# An antibody against a bacterial ATPase F subunit

Our target was the F subunit of a vacuolar H+-transporting two-sector ATPase from Gammaproteobacteria. Here is its sequence: MSIPHYIGDADTAAALRLAGVQVYVPGEDEDAEALFQQRLAETDFLLLGTAFARRLPPQTLKAALQAGQPLVAVIPDVLGREDFIGESVRLRRELGWGSTT

We began with this antibody Fv: VH: QVQLVESGGGVVKPGGSLRVSCVVSGFTFREYAMHWVRQAPGKGLEWVSSIYPDSSYINYAESVKGRFTISRDNAKNSLYLQMNSLRAEDTAVYYCARLDFEFGLTYWFDPWGQGTLVTVSS VL: QAVVTQPPSVSGAPGQRVIISCTGSGSNIGADNDVHWYQQLPGTAPKLLIYGNNKRPSGVPDRFSGSKSGTSASLAITGLQAEDEADYYCQSDTSDNTYVFGGGTKLTVL

The predicted pose of the binder on its target:
Amino acid sequence: MSIPHYIGDADTAAALRLAGVQVYVPGEDEDAEALFQQRLAETDFLLLGTAFARRLPPQTLKAALQAGQPLVAVIPDVLGREDFIGESVRLRRELGWGSTT
Amino acid sequence: QVQLVESGGGVVKPGGSLRVSCVVSGFTFREYAMHWVRQAPGKGLEWVSSIYPDSSYINYAESVKGRFTISRDNAKNSLYLQMNSLRAEDTAVYYCARLDFEFGLTYWFDPWGQGTLVTVSS
Amino acid sequence: QAVVTQPPSVSGAPGQRVIISCTGSGSNIGADNDVHWYQQLPGTAPKLLIYGNNKRPSGVPDRFSGSKSGTSASLAITGLQAEDEADYYCQSDTSDNTYVFGGGTKLTVL
Repeated sequence: MSIPHYIGDADTAAALRLAGVQVYVPGEDEDAEALFQQRLAETDFLLLGTAFARRLPPQTLKAALQAGQPLVAVIPDVLGREDFIGESVRLRRELGWGSTT
Repeated sequence: QVQLVESGGGVVKPGGSLRVSCVVSGFTFREYAMHWVRQAPGKGLEWVSSIYPDSSYINYAESVKGRFTISRDNAKNSLYLQMNSLRAEDTAVYYCARLDFEFGLTYWFDPWGQGTLVTVSS
Repeated sequence: QAVVTQPPSVSGAPGQRVIISCTGSGSNIGADNDVHWYQQLPGTAPKLLIYGNNKRPSGVPDRFSGSKSGTSASLAITGLQAEDEADYYCQSDTSDNTYVFGGGTKLTVL
């Protein structure tokens, strides 16, 4: 069983790294589809931040979700744009990782 | 408040060129794919072009391929459409629109700008 | 390219129910292609009315509803009101990252 990978923003990546996820924070100019295909080939479970998922053409993301192997999931990030500290805590609760106090 | 404001429409002769612009506020422009959709007078909506946030993926309708160039400037929250070799059938209101989606992988246009009129006339 | 067909016009009296159809092929309206609806009031930009086949954005009355079956989608408007007089467009995406609008339907309230 391979460890999960994540592509997305730095704050979410930091929280997921604490949960044992292999993380990647792409540059704004990085080719999103090439990065996605590379990471997809390296894991059984790939998480995407919502902002990164928006960078992919619809057919690319739809085909990956229909294939079901590896498993791909998009993580909502709309709640954390104004409060980065709050976003990390909410994300861990949604995924069931880390502690919530 | 989310706003998309198009400008740069006008009257141009066949074979001429024109650039239309869309200035965006109220959301993080650099995170969204943006599109141009046009509407000829008395006609329906026709998708024209799309550009993704890093500009690495760009697509055009066949009717404009080779004549129109979409671009964006994320630092200025601006979307552009350079229209060359204009024809009478390019006469339309040009709308900019944001592509939105939901986790169920459904994609729609929301919001839309007010549009800018391009008239190609002898 | 793919064609998505709508009736050019429909009409109804106030209080009645009307249905606007949107018909395509499997490559543009099918199992993997959701349908969205836009209302365009005279002299205005299109506005999202229904997304994801049957979901209403905030502020859209529940007398507007959508459905999809096979290669066909429908917008139903119940309790028809004078302000519903507008053009209505369906839209789907395609497998080649293009977007297809129906030809539009002019709704007249009698």

The site on the target took in two helical stretches, bearing R54 and R55 on one and P58, Q59 and K62 on the other, with an acidic loop, E28 to D31, alongside. I'll number residues sequentially along each chain, without an antibody scheme. All structures and binding changes were computed, and none was confirmed by measurement. Each variant was made from the best design so far, which I'll call the parent.

## The heavy-chain loops

We started with heavy-chain Y52D and F101Y. Predicted affinity for the target worsened sharply. In the parent, Y52 lay along target R55, L56, P57 and P58, while F101 rested against target T50, A53 and R54. The variant could not be placed reliably. Trading a broad ring for a small charged group may have cost packing, but we couldn't separate the two mutations.

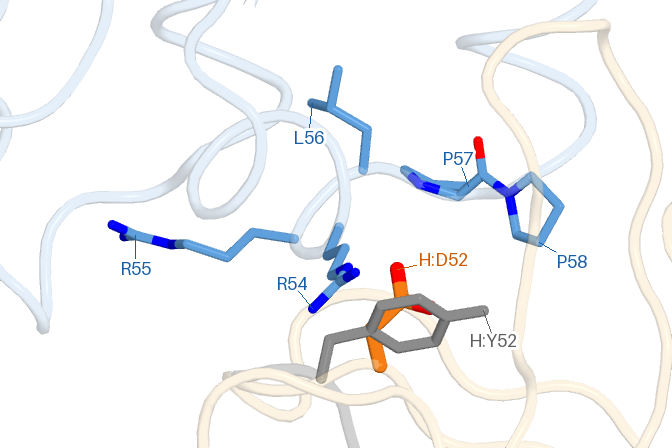
Heavy-chain Y52D beside target R54 to P58, with the old side chain gray, the new one orange and target residues blue. Each close-up shows one of several predicted models, with close polar atoms joined by dashes; some don't hold up in repeat predictions, and the text doesn't count them.

With the parent as the baseline, heavy-chain Y107D greatly lowered predicted affinity. This CDR-H3 tyrosine had leaned on target P58 and K62, and no dependable binding mode emerged without it. You might expect aspartate to suit a lysine, but a ring covering the proline and the lysine's hydrocarbon stem apparently mattered more.

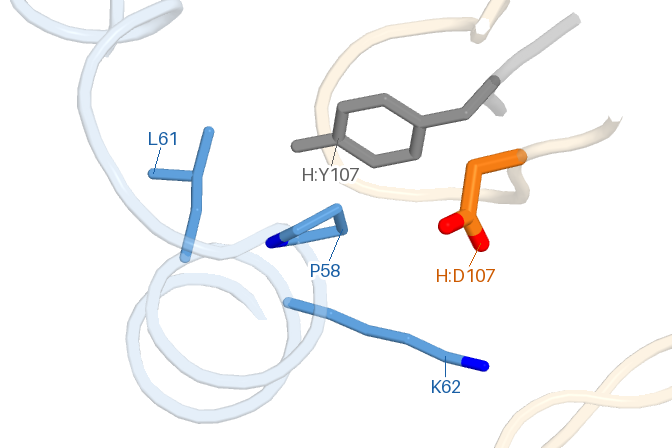
Heavy-chain Y107D with target P58, L61 and K62.

Engineered into the parent, heavy-chain L105G roughly preserved modelled binding. The CDR-H3 leucine had nestled against target L61, K62 and L65, whereas glycine only brushed the two leucines. That hydrophobic contact seemed to contribute little overall. With no gain, we kept the parent.

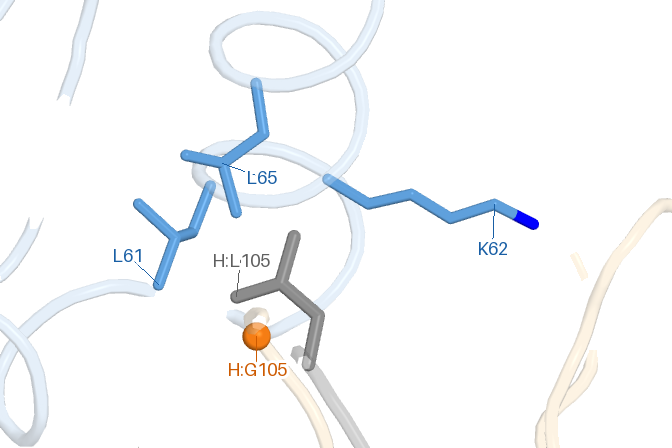
Heavy-chain L105G with target L61, K62 and L65.

Benchmarked against the parent, the heavy-chain Y107S variant ranked lower for predicted binding. Its position on the target was uncertain. Serine offered a hydroxyl but no ring to cover target P58 and K62, suggesting that aspartate's charge had been only part of the earlier problem.

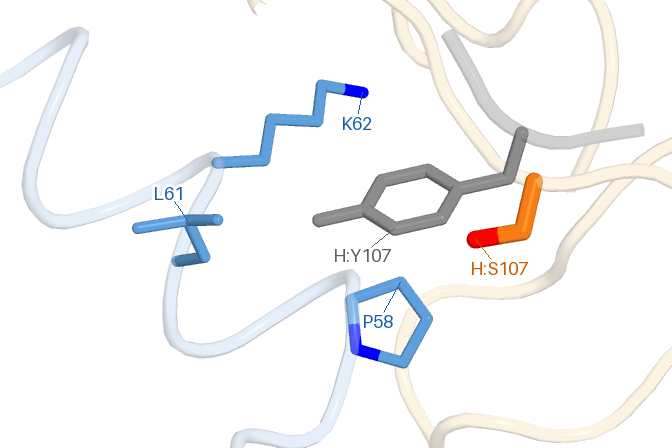
Heavy-chain Y107S with target P58, L61 and K62.

Next came heavy-chain R30S. Predicted affinity was about maintained. In CDR-H1, arginine's salt bridge to target E28 gave way to a hydrogen bond from serine, which still lay against the glutamate. A neutral polar partner seemed sufficient, though the mutation wasn't carried forward.

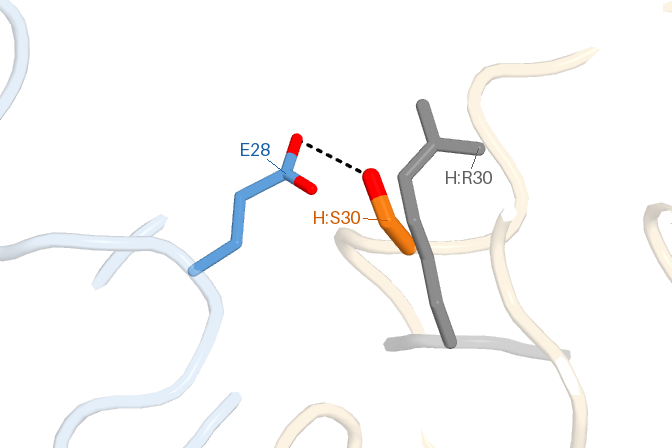
Heavy-chain R30S with target E28.

Taking the parent as the baseline, heavy-chain Y57F with light-chain Y99A lowered expected affinity steeply. Heavy-chain Y57 had rested on target P57, and light-chain Y99 had grazed target P58. One mutation removed a hydroxyl and the other a whole ring, but without a trustworthy model of the complex we couldn't assign the loss.

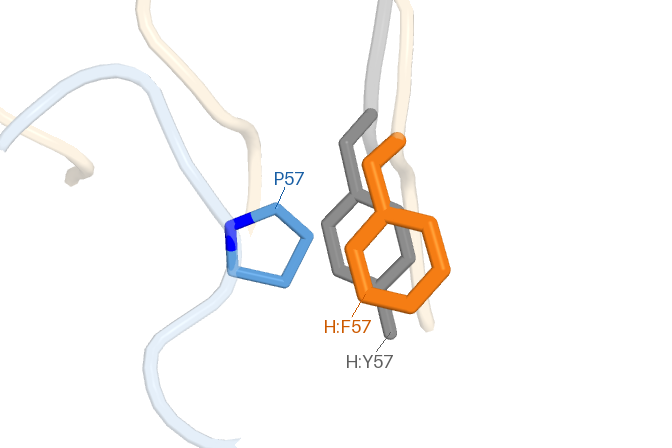
Heavy-chain Y57F with target P57.

Built into the parent, heavy-chain E31D and Y107F loosened predicted binding. E31 had touched target A51 and formed salt bridges with target R54 and R81, while Y107 covered target P58 and K62. This variant also lacked a reliable placement. Both changes were conservative, yet the shorter acid, the missing hydroxyl or both could have mattered.

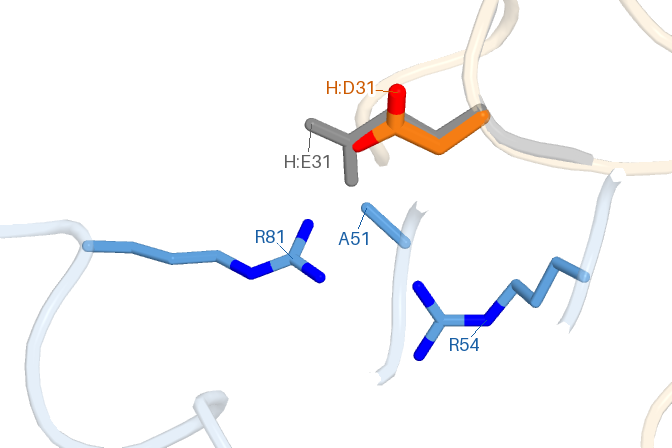
Heavy-chain E31D, laid onto the parent's pose, with target A51, R54 and R81.

Compared with the parent, the variant carrying heavy-chain Y52I and light-chain D93N ranked lower for computed binding. Isoleucine reached only target P57 of the stretch that tyrosine had covered, and neutral asparagine gave up the salt bridge to target K62. Heavy-chain D54 also lost its bridge to target R55. Reduced packing and lost charge pairing were both plausible causes.

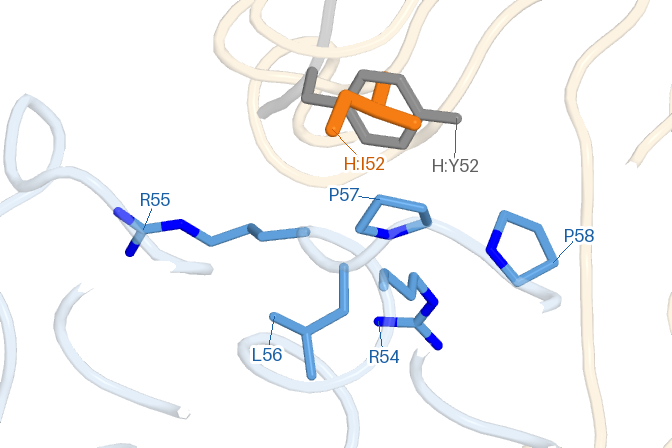
Heavy-chain Y52I with target R54 to P58.

We then logged heavy-chain R30Y and S56G. Predicted affinity stayed about level. Tyrosine lay against target E28 without arginine's salt bridge, and glycine dropped serine's faint contact with target D31. The bridge from heavy-chain D54 to target R55 disappeared too, so these charge pairs seemed dispensable here. The starting design remained the parent.

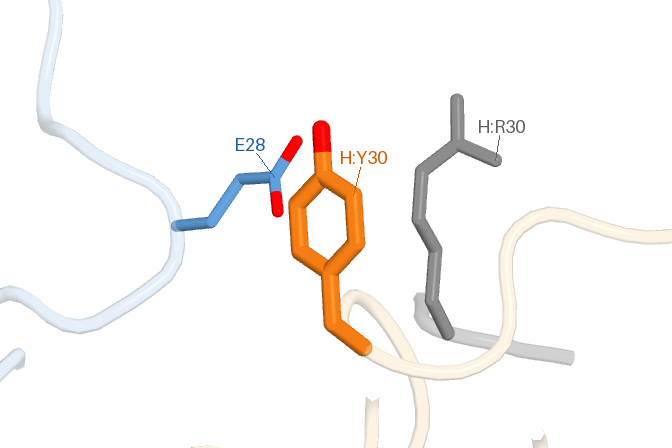
Heavy-chain R30Y with target E28.

## Both chains along the target's helices

Relative to that baseline, light-chain D32T and Y99W raised predicted affinity substantially. In CDR-L1, threonine gave up aspartate's hydrogen bond to target Q66. In CDR-L3, tryptophan settled against target P58, which tyrosine had only grazed. Light-chain T94 also met that proline, while heavy-chain L105 left target K62. Aromatic faces suit proline rings, so fuller coverage was a likely explanation, though neither mutation was tested alone. Both entered the new parent.

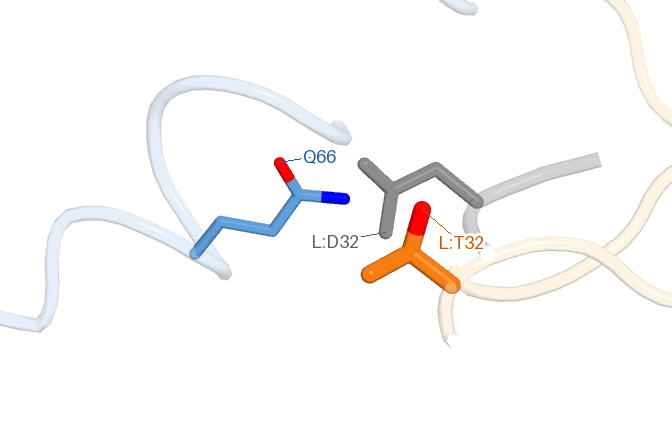
Light-chain D32T with target Q66.

Introduced into this parent, heavy-chain Y32Q and light-chain D96H loosened modelled binding severely. Tyrosine had both pressed against and hydrogen-bonded to target R54, which glutamine hardly reached. Histidine lost aspartate's marginal contact with target Q59. The antibody also shifted, parting heavy-chain Y107 from target K62 and light-chain T94 from target P58, so the damage may have spread beyond the mutated positions.

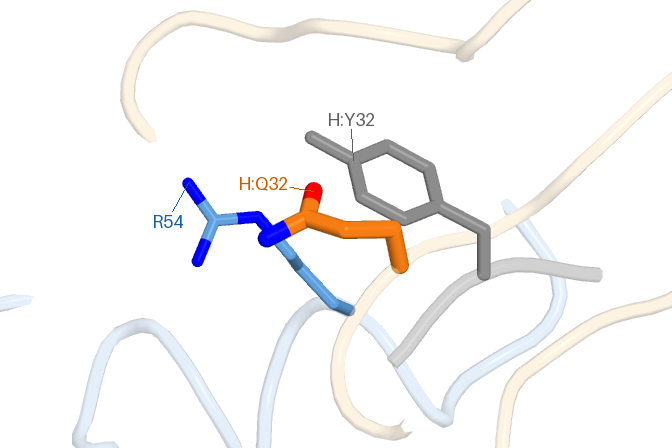
Heavy-chain Y32Q with target R54.

Benchmarked against the parent, the heavy-chain L99E and F103D variant ranked higher for predicted binding. Position 99 made no lasting target contact before or after. At 103, aspartate kept phenylalanine's contact with target V74 but not P76. Heavy-chain R30 gained packing against target E28, and heavy-chain Y32 lost its hydrogen bond to target R54. These contacts didn't explain the gain, although a more acidic CDR-H3 might have suited the basic helices. We carried both mutations forward.

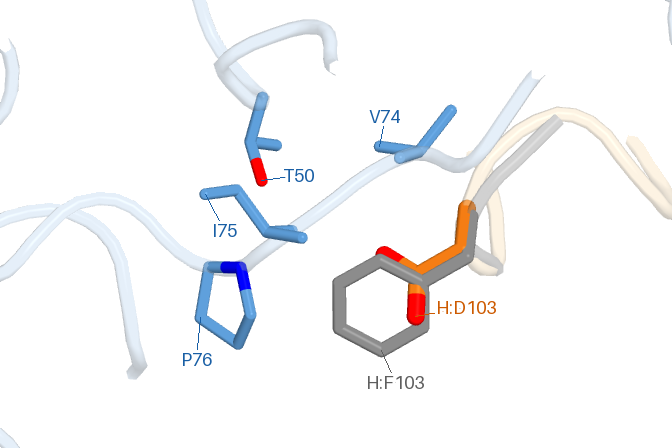
Heavy-chain F103D with target T50, V74, I75 and P76.

Next we logged light-chain D93M and N97L. Expected affinity worsened greatly. D93 had formed a salt bridge with target K62, and N97 a hydrogen bond with the backbone of target Q59. Both replacements lay against target P58, and leucine still met Q59, but neither side chain could supply those polar bonds. The new packing apparently couldn't compensate, even with a fresh salt bridge from heavy-chain D100 to target R54. Heavy-chain F101 and Y107 and light-chain T94 also lost some packing.

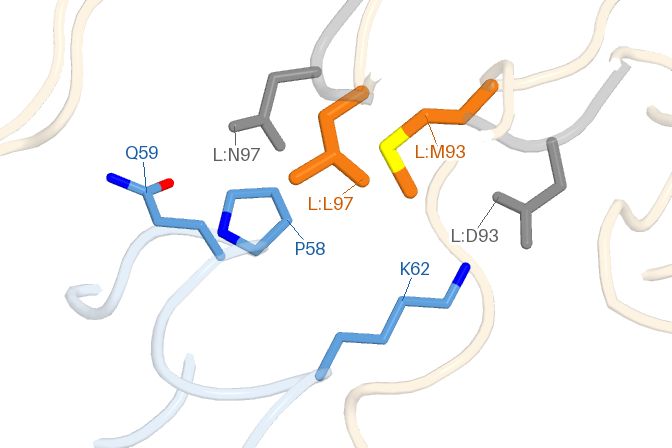
Light-chain N97L and D93M with target P58, Q59 and K62, the parent laid onto the new pose.

With the parent as the baseline, heavy-chain Y107F and light-chain S95A lowered computed affinity. Phenylalanine kept target P58 and K62 and added L61, while light-chain position 95 only skimmed target Q59 either way. But the antibody moved, and heavy-chain D54 lost its hydrogen bond to the backbone of target A32. Two losses involving Y107F hinted that the hydroxyl mattered, though each included another mutation.

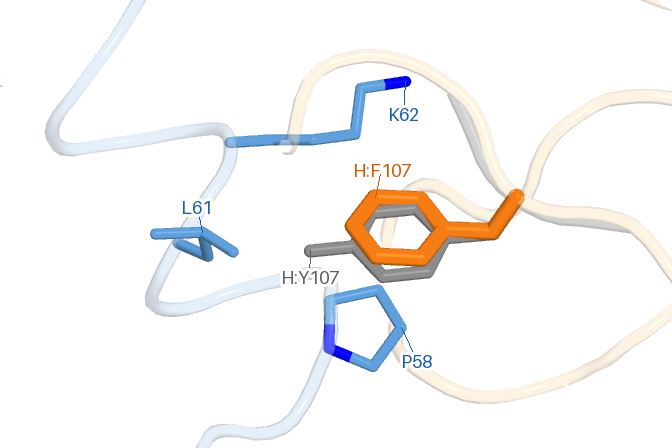
Heavy-chain Y107F with target P58, L61 and K62, the parent laid onto the new pose.

## CDR-H2, the prolines and the acidic loop

Engineered into the parent alone, heavy-chain Y52D greatly loosened predicted binding. The tyrosine's packing against target L56, P57 and P58 dwindled to glancing contacts from R54 to P57. Heavy-chain D54 lost its hydrogen bond to target A32, and heavy-chain Y107 slipped off target K62. New hydrogen bonds elsewhere didn't rescue it. Aspartate was probably too small and polar for this patch.

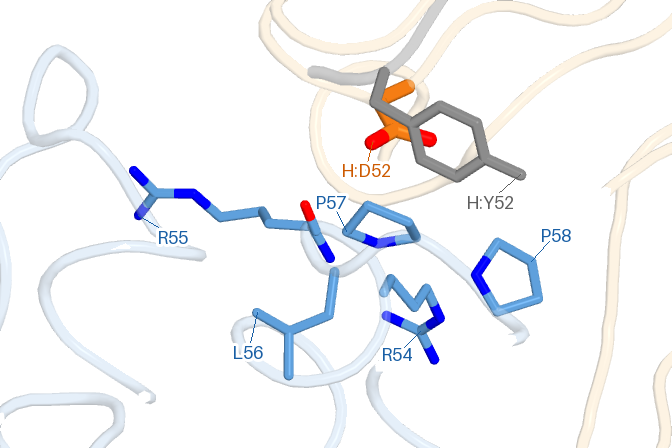
Heavy-chain Y52D with target R54 to P58.

Set against the parent, the heavy-chain S56H variant ranked higher for modelled binding. Serine had scarcely reached target D31, whereas histidine lay against it. Heavy-chain D54 gained contact with target D29 and E30, and heavy-chain E31 with target A51. A larger polar ring plausibly filled the gap beside the acidic loop. This variant became the parent.

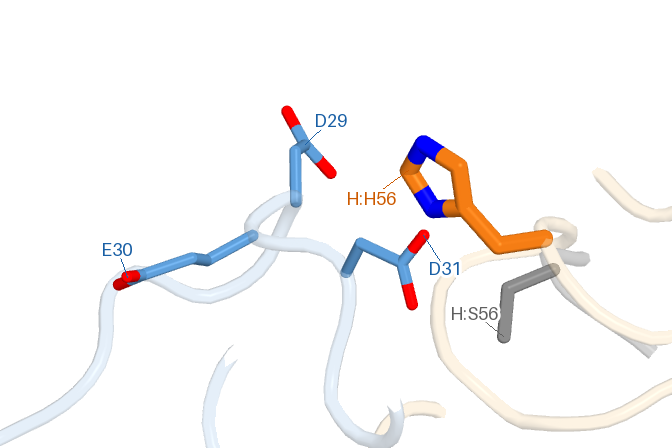
Heavy-chain S56H with target D29, E30 and D31.

Then came heavy-chain Y52A and D103E. Predicted affinity worsened. Alanine surrendered tyrosine's hold on target L56, P57 and P58 and merely brushed R55, while glutamate met target V74 as aspartate had. Heavy-chain H56 gained a hydrogen bond to the backbone of target D29. The missing ring was the likelier cause, though this pair didn't isolate it.

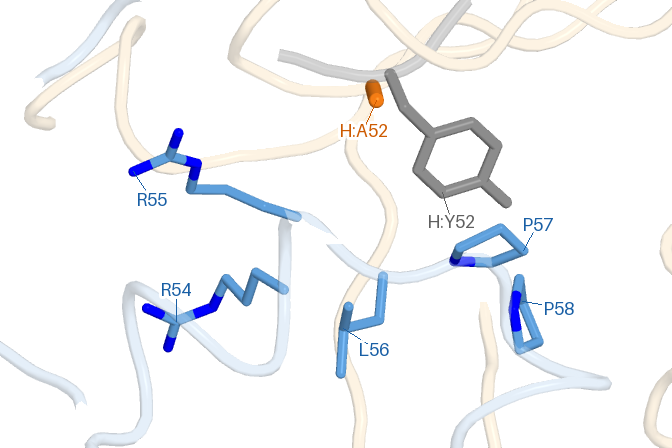
Heavy-chain Y52A with target R54 to P58.

From the same baseline, heavy-chain Y52W lowered predicted affinity. Tryptophan kept target P57 and P58 but lost L56, and heavy-chain D54 came away from target D29 and E30. Being aromatic was apparently not enough, and the bulkier ring may have disturbed the fit of CDR-H2.

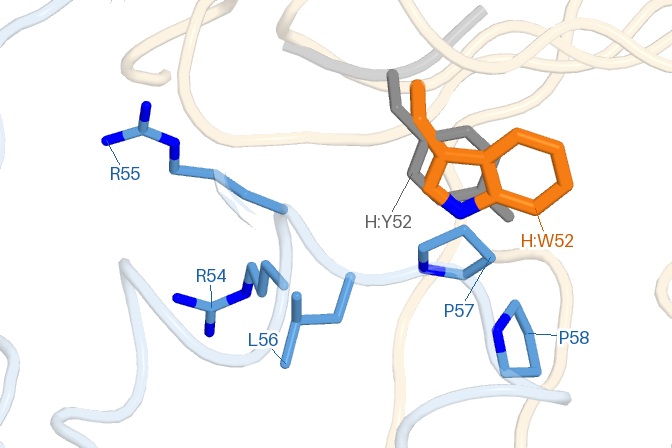
Heavy-chain Y52W with target R54 to P58.

## The whole interface

The best design carried light-chain D32T and Y99W with heavy-chain S56H, L99E and F103D, and its predicted binding was far better than the starting design's. Here is its sequence: VH: QVQLVESGGGVVKPGGSLRVSCVVSGFTFREYAMHWVRQAPGKGLEWVSSIYPDSHYINYAESVKGRFTISRDNAKNSLYLQMNSLRAEDTAVYYCAREDFEDGLTYWFDPWGQGTLVTVSS VL: QAVVTQPPSVSGAPGQRVIISCTGSGSNIGATNDVHWYQQLPGTAPKLLIYGNNKRPSGVPDRFSGSKSGTSASLAITGLQAEDEADYYCQSDTSDNTWVFGGGTKLTVL

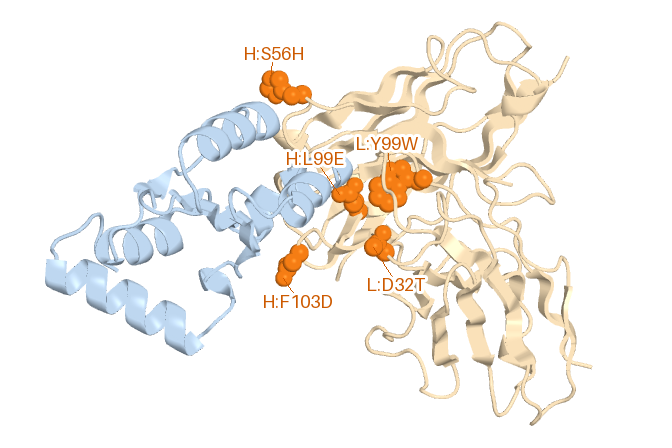
The final complex, with the target pale blue, the antibody pale orange and side chains that differ from the start as orange spheres.

So what did this target want? The predictions favored aromatic rings around target P58: tyrosines at heavy-chain 52 and 107, and tryptophan at light-chain 99, which arrived together with light-chain T32. They favored polar partners nearby, with light-chain D93 facing target K62 and light-chain N97 facing target Q59. Heavy-chain Y32 and F101 against target R54, and heavy-chain Y57 against target P57, also looked worth keeping, although all these partners were changed only in pairs.

Beside the acidic loop, the predictions favored histidine at heavy-chain 56, and in CDR-H3 they favored the acidic combination of E99 and D103. Heavy-chain 30 and 105 tolerated the replacements tried. What the predictions told us to avoid was shrinking or enlarging heavy-chain Y52, putting small or acidic residues at heavy-chain 107, and trading the polar light-chain pair at 93 and 97 for hydrophobic side chains.